The binder covers a mixed surface on a PepSY domain-containing protein from Alphaproteobacteria: one face of a helix, parts of neighboring strands, and loops bearing acidic and aromatic side chains.

Target sequence: MKRNSRLSILVLSLLFSPSAVAPAQAETCSRRMGPYLTNDAAAAAAQEIQGAGYETSGIWGEGGIVSDWSNRRYFFNIFFDC

Starting antibody Fv: VH: EVQLEQSGAELMKPGASVKISCKATGYRARGYPTEWIKQRPGHSLEWIGEINPNNGEAYYNEKVKGKVTFTADASSNTAYMQLSSLTSEDSAVYYCARWINSRRYWGQGTTLTVSS VL: DIELTQSPATLSVTPGDSVSLSCRASQSVYSNLHWYQQKSHESPRLLIKYASTLMSGIPSRFSGSGSGTDFTLSINSVETEDFGVYFCQQRLDYPYTFGGGTKLDIK

A model of the two together, with the target as the first chain:
Amino acid sequence: MKRNSRLSILVLSLLFSPSAVAPAQAETCSRRMGPYLTNDAAAAAAQEIQGAGYETSGIWGEGGIVSDWSNRRYFFNIFFDC
Amino acid sequence: EVQLEQSGAELMKPGASVKISCKATGYRARGYPTEWIKQRPGHSLEWIGEINPNNGEAYYNEKVKGKVTFTADASSNTAYMQLSSLTSEDSAVYYCARWINSRRYWGQGTTLTVSS
Amino acid sequence: DIELTQSPATLSVTPGDSVSLSCRASQSVYSNLHWYQQKSHESPRLLIKYASTLMSGIPSRFSGSGSGTDFTLSINSVETEDFGVYFCQQRLDYPYTFGGGTKLDIK
């Protein structure tokens, strides 16, 4: 899946459920991204999100075992004001 | 302006435990992860890990697994790092830090000395 | 873990000299490489984010370049306030590793 430099409003609207929002004080939310099949795919996605002005976490992997790393998947978090 | 204020220096015996605090103040200080970084005298910086104060999710460097526990109190905007089973290798300055909106904030450092 | 190797370990110069500090990553970090300055008994200060973006308030004599695995911090015409230790850090992958540092000393 390719992410454009404008981080889709559609993706962000899925993160922001239509709930009442506290008016006087900004909150910070996070969203997990993944699974990505490779670290390079996660890195490309994170770079696109950073270019749109959002902060991201480091990339980490989950799954896979010494005998079969092909099942390892990669993730990161996005941080944003909500 | 965001500021990170750490608890004071600690002098500890081997085998003890210690808890270091990092309080964030300032507009938009809430909700971003608090990172912890170790620096032994004459050594480089070592990234220990971070905790997300909103959900308590933490990442630990494998090198400190079992040594370190992070907690956070969102209501006071304070993060904590507990070190257990102290040895002389734990003697260092410990920094907390945050990366917020492409700016980098550091605490003043907390010196931990472990000696018999 | 991504290993960062900084060279040289120590660099002795006279104020007015121009210098370059190297940071090499064991695998690509793209441009997610950041440079810090640390003076004695102080917390580090971020100089350059994302390889080449100079932070607000940092003198323009500082610049950064590189991508992938090879990165350079350059100081054009070193001033006495520039002496200290310089660290690179990658923030692509957990754990966010630092380089070993380059000490910039007066000759």

Binder residues are marked HC (heavy chain) or LC (light chain), and numbering runs sequentially along each chain. All structures and outcomes here are computed rather than measured, reflecting how a model rates each variant's predicted interface. Each trial modifies the best design so far, the incumbent, and is compared with it.

## Trial 1

Problem: What follows from HC Arg28→Lys/HC Glu50→Ser/LC Tyr30→His/LC Leu92→Arg?

Solution: The variant ranks far lower and is dropped. Originally, LC Tyr30 hydrogen-bonds to target Asp40, and LC Leu92 rests against target Ala43 and Ile59. Putting a charge on that nonpolar patch may be costly, but the variant cannot be placed reliably, and no single swap can be blamed.

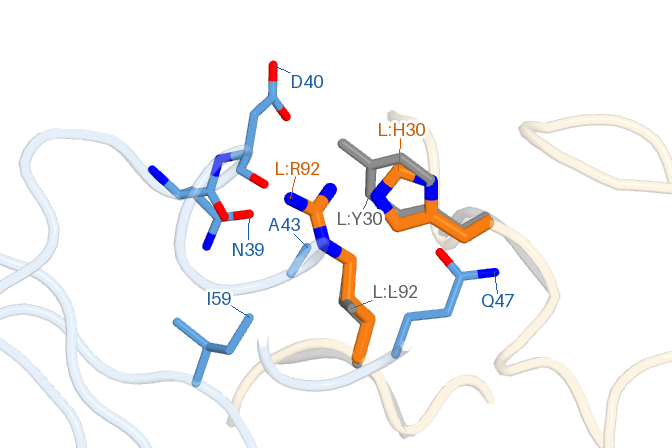
LC Leu92→Arg/LC Tyr30→His laid onto the earlier pose, with old side chains gray, new ones orange, and target residues including Asp40, Ala43 and Ile59 blue. Throughout, dashed lines are the polar contacts of just the one model drawn; a bond that most other predictions lack is treated as absent in the text.

## Trial 2

Problem: How does HC Trp99→Met, in CDR-H3, fare?

Solution: Predicted affinity rises, and the swap is kept. Tryptophan lies against target Glu55 and hydrogen-bonds to it, whereas the slimmer, flexible methionine only grazes it. These contacts do not explain the gain.

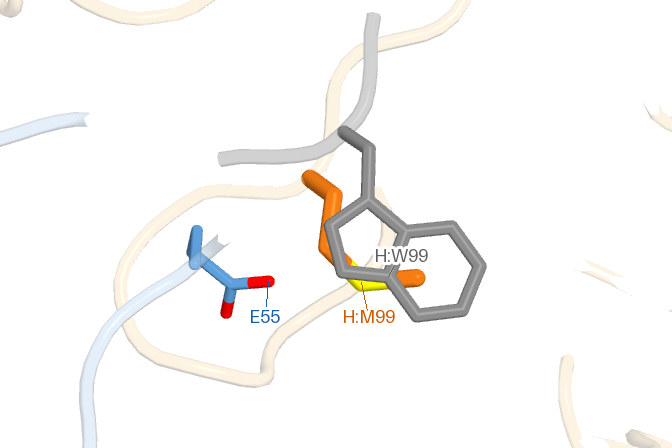
HC Trp99→Met beside target Glu55.

## Trial 3

Problem: What does moving a methyl branch do, as in LC Leu92→Ile in CDR-L3?

Solution: It is computed to be strongly unfavorable, so leucine stays. Besides touching target Ala43 and Ile59, leucine forms a backbone hydrogen bond with the latter. The variant has no dependable modelled arrangement, leaving the cause unclear.

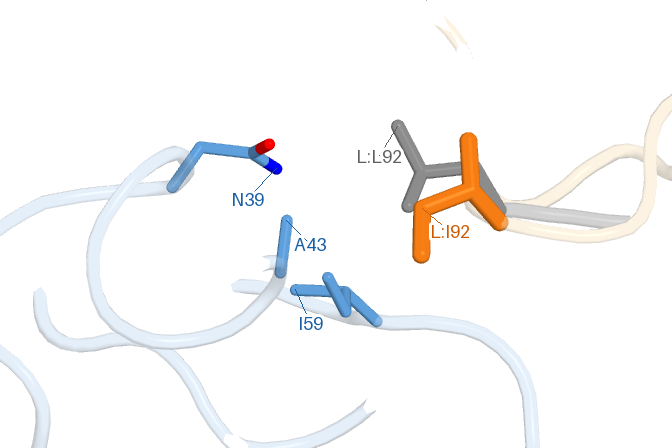
LC Leu92→Ile near target Asn39, Ala43 and Ile59.

## Trial 4

Problem: Next door, what comes of LC Asp93→Tyr?

Solution: This design ranks higher and becomes the incumbent. Aspartate's hydrogen bond to target Asn39 gives way to a ring lying against Asn39 and Ile59. Farther off, HC Asn52 gains contacts with target Ser30 and Phe79, and HC Asn54 bonds to the backbone of target Cys29, while HC Tyr32 loses its packing against target Asp81. The benefit could come from the local packing or from these distant adjustments.

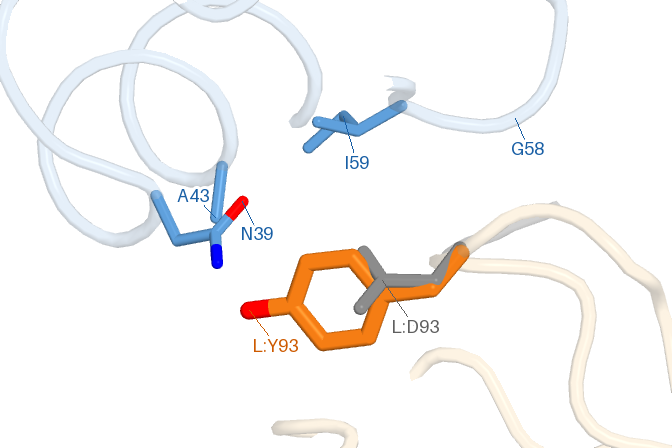
LC Asp93→Tyr with target Asn39 and Ile59.

## Trial 5

Problem: Where does HC Asn54→Ser/HC Asn101→Arg/HC Ser102→Phe/LC Ser31→Asn lead?

Solution: The set is expected to help, and all four swaps carry forward. In CDR-H3, HC Arg101 turns a hydrogen bond with target Asp81 into a salt bridge, and HC Phe102 spreads across target Gly53, Tyr54 and Glu55. Both positions keep their backbone bonds to Glu55.

HC Ser54 still touches target Cys29 but loses the hydrogen bond, and LC Asn31 merely brushes target Gln47. Elsewhere, HC Arg30 and HC Tyr32 settle against target Cys82 and Asp81 respectively, while HC Asn52 gives up its recent gains. Charge pairing and broader loop coverage are plausible causes, though neither is isolated.

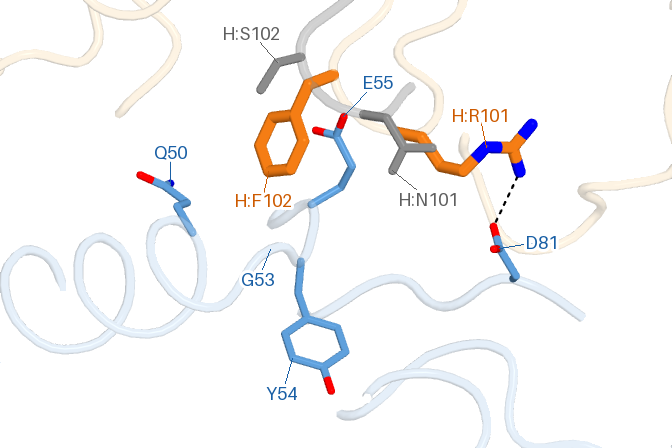
HC Ser102→Phe/HC Asn101→Arg with target Gly53, Tyr54, Glu55 and Asp81.

## Trial 6

Problem: What is the effect of LC Asn32→Phe, in CDR-L1?

Solution: The ranking hardly moves, and the incumbent stands. Asparagine scarcely reaches target Gln50, while phenylalanine leans on the target helix at Ala46 and Gln47. HC Glu57 also gains a hydrogen bond to target Asn77. Added contact need not improve a design.

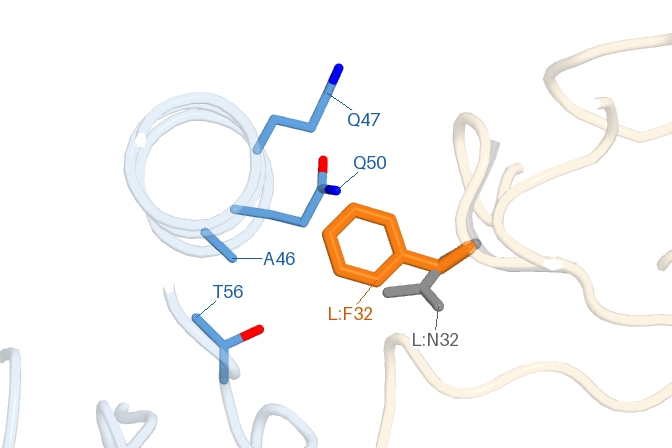
LC Asn32→Phe near target Ala46, Gln47 and Gln50.

## Trial 7

Problem: How does a larger ring, LC Tyr93→Trp, compare?

Solution: Predicted affinity holds about level, so tyrosine remains. Tryptophan covers target Asn39 and Ile59 as before and extends to Ala43, with no evident reward.

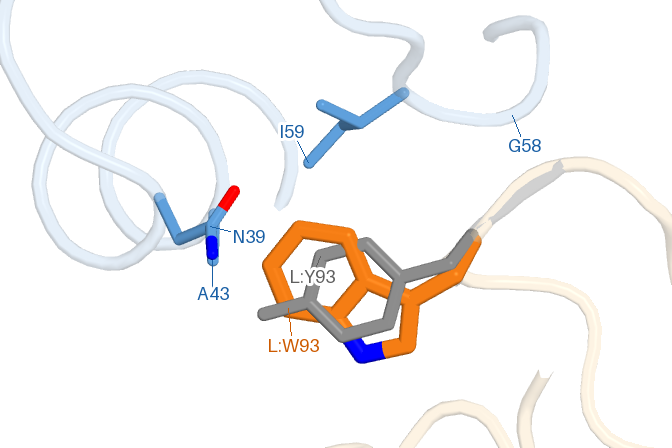
LC Tyr93→Trp with target Asn39, Ala43 and Ile59.

## Trial 8

Problem: What happens with HC Arg101→Asn/LC Asn31→Gly/LC Asn32→Glu/LC Tyr94→Phe?

Solution: Predicted affinity falls sharply, and the set is discarded. HC Asn101 loses the salt bridge to target Asp81 and the backbone bond to Glu55, while HC Tyr32 loses its hold on target Phe80 and a hydrogen bond to Asp81. LC Phe94 no longer lies against target Ser57, LC Gly31 makes no lasting contact, and LC Glu32 gains a hydrogen bond to target Gln50. A loosened grip around target Asp81 may contribute, but the swaps cannot be separated.

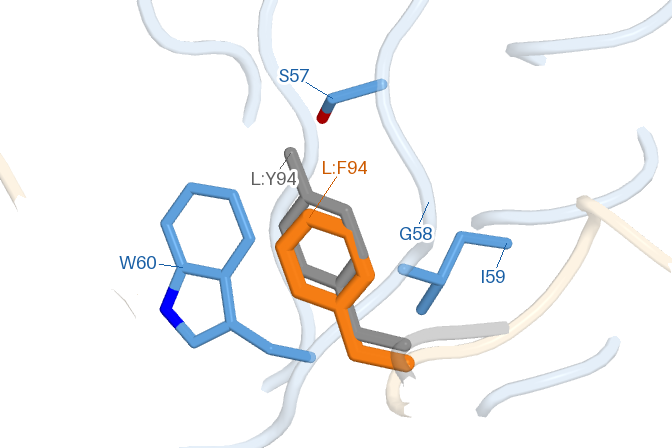
LC Tyr94→Phe beside target Ser57, Gly58, Ile59 and Trp60.

## Trial 9

Problem: What about a small polar side chain, LC Tyr93→Ser?

Solution: The swap is computed to be roughly neutral and is not adopted. Serine only skims target Asn39, Gly58 and Ile59, while HC Glu57 picks up a hydrogen bond to target Asn77. The ring's packing appears dispensable in this incumbent.

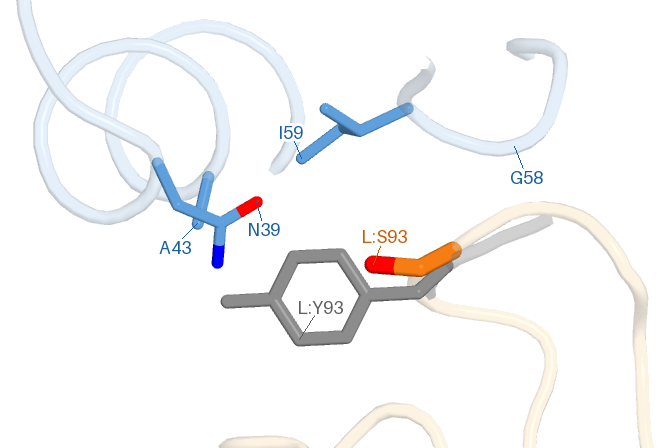
LC Tyr93→Ser near target Asn39, Gly58 and Ile59.

## Trial 10

Problem: How does an acid, LC Tyr93→Glu, do here?

Solution: It ranks alongside the incumbent, which stays. Glutamate hydrogen-bonds to target Asn39 and touches Ile59. LC Leu92 slips off target Ala43, and HC Glu57 again bonds to target Asn77. Since an acid is tolerated, removing charge alone seems a poor explanation for trial 4.

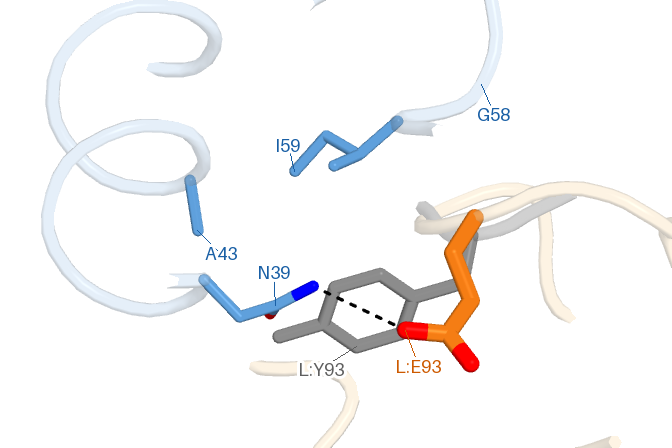
LC Tyr93→Glu with target Asn39 and Ile59.

## Trial 11

Problem: What does removing a hydroxyl in CDR-L3, LC Tyr96→Phe, do?

Solution: Little change is expected, and tyrosine is retained. The hydrogen bond to the backbone of target Gly58 disappears, but the ring still sits against that residue. Perhaps the bond only repays the cost of taking the hydroxyl out of water.

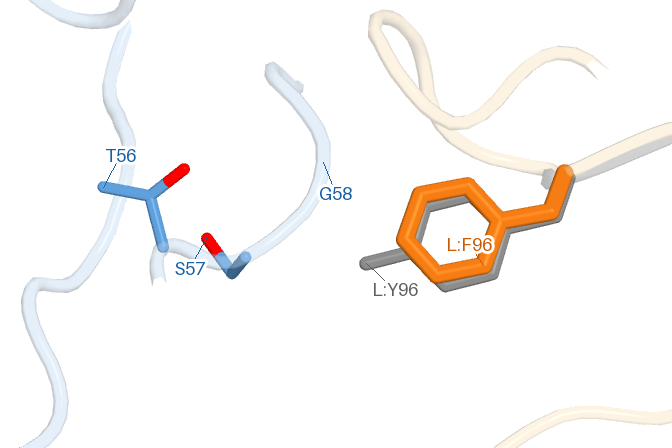
LC Tyr96→Phe beside target Thr56, Ser57 and Gly58.

## Trial 12

Problem: How does HC Arg30→Ser/HC Ile100→Leu/LC Tyr50→Asn/LC Tyr94→Ile fare?

Solution: It is expected to hurt badly, and the incumbent stays. HC Ser30 lacks arginine's salt bridge to target Glu27 and its contact with Cys82. LC Asn50 lets go of target Gln50, LC Ile94 loses target Ser57, and HC Leu100 gives up a faint touch on target Glu55. The binder shifts, drawing HC Tyr32 off target Phe80 and Asp81. New contacts, including a salt bridge from LC Lys49 to target Glu55, apparently cannot offset such widespread losses.

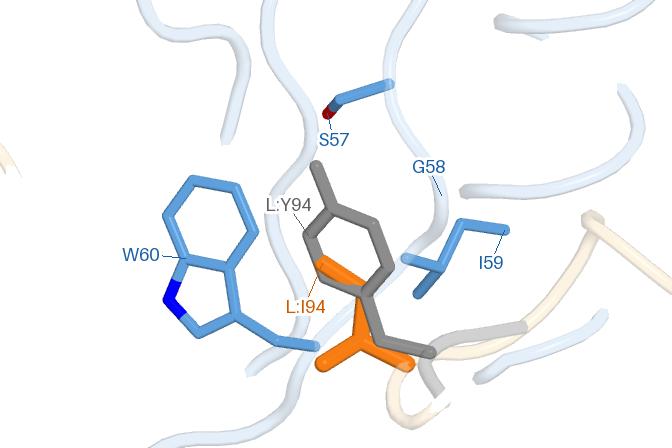
LC Tyr94→Ile with target Ser57, Gly58, Ile59 and Trp60.

## Trial 13

Problem: What does LC Leu92→Ile do in the present incumbent?

Solution: Predicted affinity is essentially unchanged, and leucine is kept. Isoleucine reproduces the packing against target Ala43 and Ile59, along with the backbone bond. The contrast with trial 3 suggests that the swaps adopted since then make the interface more forgiving.

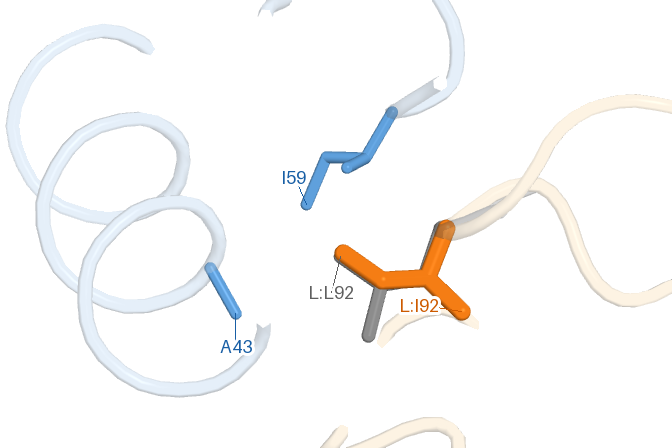
LC Leu92→Ile beside target Ala43 and Ile59.

## Trial 14

Problem: How does exchanging one base for another, HC Arg101→Lys, turn out?

Solution: The two rank about equally, so arginine stays. Lysine preserves the salt bridge to target Asp81 and the backbone bond to Glu55, although HC Tyr32 loses a hydrogen bond to target Asp81. Either long, positive side chain seems to serve.

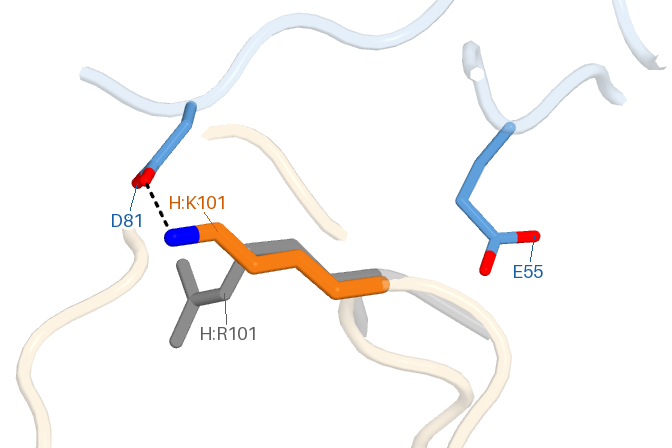
HC Arg101→Lys with target Glu55 and Asp81.

## Trial 15

Problem: What results from HC Gly31→Ile/HC Asn55→Leu/HC Arg101→His/LC Leu92→Val?

Solution: The combination is computed to be unfavorable and is set aside. HC His101 offers target Asp81 a hydrogen bond in place of the salt bridge. The shorter LC Val92 keeps its backbone bond but loses the packing against target Ala43 and Ile59. HC Ile31 presses on target Cys29, while its neighbors HC Arg30 and HC Tyr32 lose packing along target Phe80 to Cys82. HC Leu55 stays peripheral. Any of these changes could contribute.

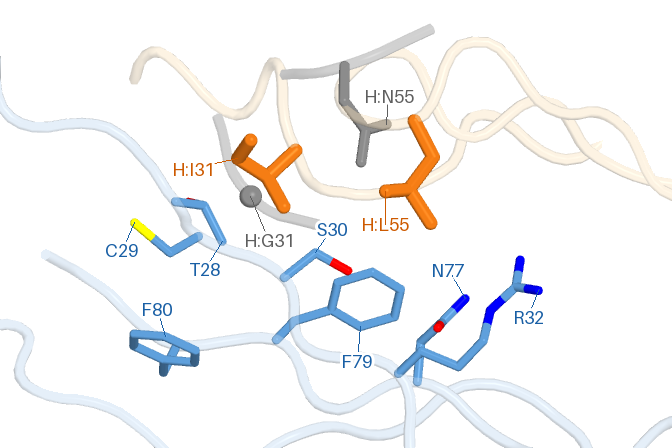
HC Gly31→Ile/HC Asn55→Leu near target Cys29, Ser30, Asn77 and Phe79.

## Trial 16

Problem: What is the effect of HC Pro33→Leu, in CDR-H1?

Solution: The design ranks far lower, and proline remains. Leucine still meets target Phe79, but HC Tyr32 comes away from target Glu55 and Phe79, and HC Arg30 from target Cys82. Proline's compact, rigid ring probably holds the loop so that its neighbors can reach the target.

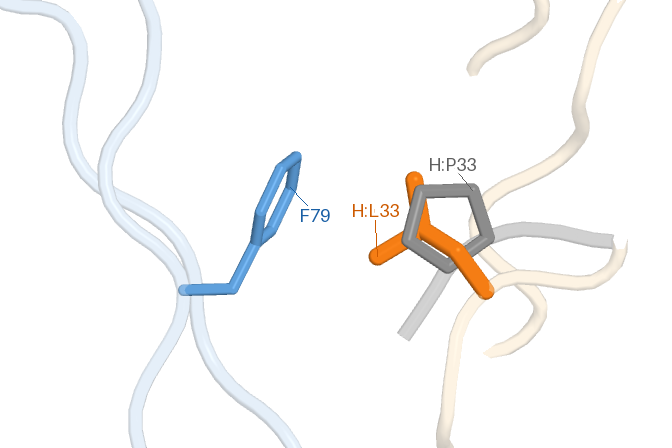
HC Pro33→Leu beside target Phe79.

## What the predictions favor

The best design is the one from trial 5, which ranks far above the start and has a confidently predicted interface. It carries HC Asn54→Ser/HC Trp99→Met/HC Asn101→Arg/HC Ser102→Phe/LC Ser31→Asn/LC Asp93→Tyr.

Final sequence: VH: EVQLEQSGAELMKPGASVKISCKATGYRARGYPTEWIKQRPGHSLEWIGEINPSNGEAYYNEKVKGKVTFTADASSNTAYMQLSSLTSEDSAVYYCARMIRFRRYWGQGTTLTVSS VL: DIELTQSPATLSVTPGDSVSLSCRASQSVYNNLHWYQQKSHESPRLLIKYASTLMSGIPSRFSGSGSGTDFTLSINSVETEDFGVYFCQQRLYYPYTFGGGTKLDIK

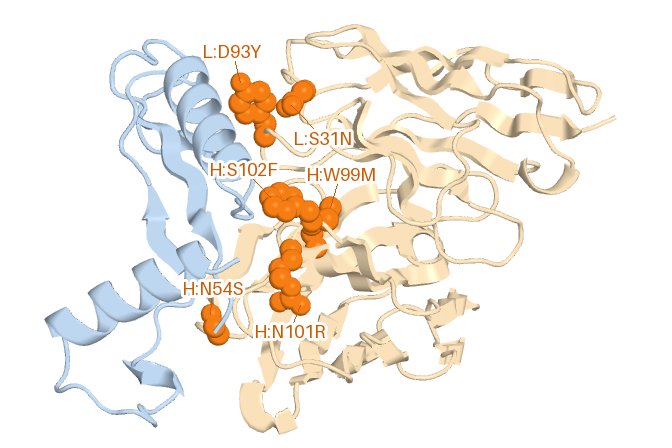
The whole final complex, with the target pale blue, the binder pale orange and side chains that differ from the start as orange spheres.

On the heavy chain, the predictions favor long, positive side chains facing the target's acids: HC Arg30 at target Glu27, and arginine or lysine at HC 101 facing target Asp81. The rings of HC Tyr32 and HC Phe102 cover the loops around target Phe80 and Glu55. Support for these roles comes largely from contacts and grouped swaps, whereas single swaps directly favor proline over leucine at HC 33 and methionine over tryptophan at HC 99.

On the light chain, the favored design sets LC Tyr30 and LC Tyr50 against the helix, nonpolar LC Leu92 on target Ala43 and Ile59, and rings at LC 94 and LC 96 over target Gly58, with backbone bonds from LC 92 and LC 94 to target Ile59. Tyrosine outranks aspartate at LC 93, though that position accepts varied side chains in the final setting.

The predictions argue against disturbing the shape of CDR-H1 or stripping salt bridges and packing together, and they give no reward for extra aromatic bulk at LC 32 or LC 93.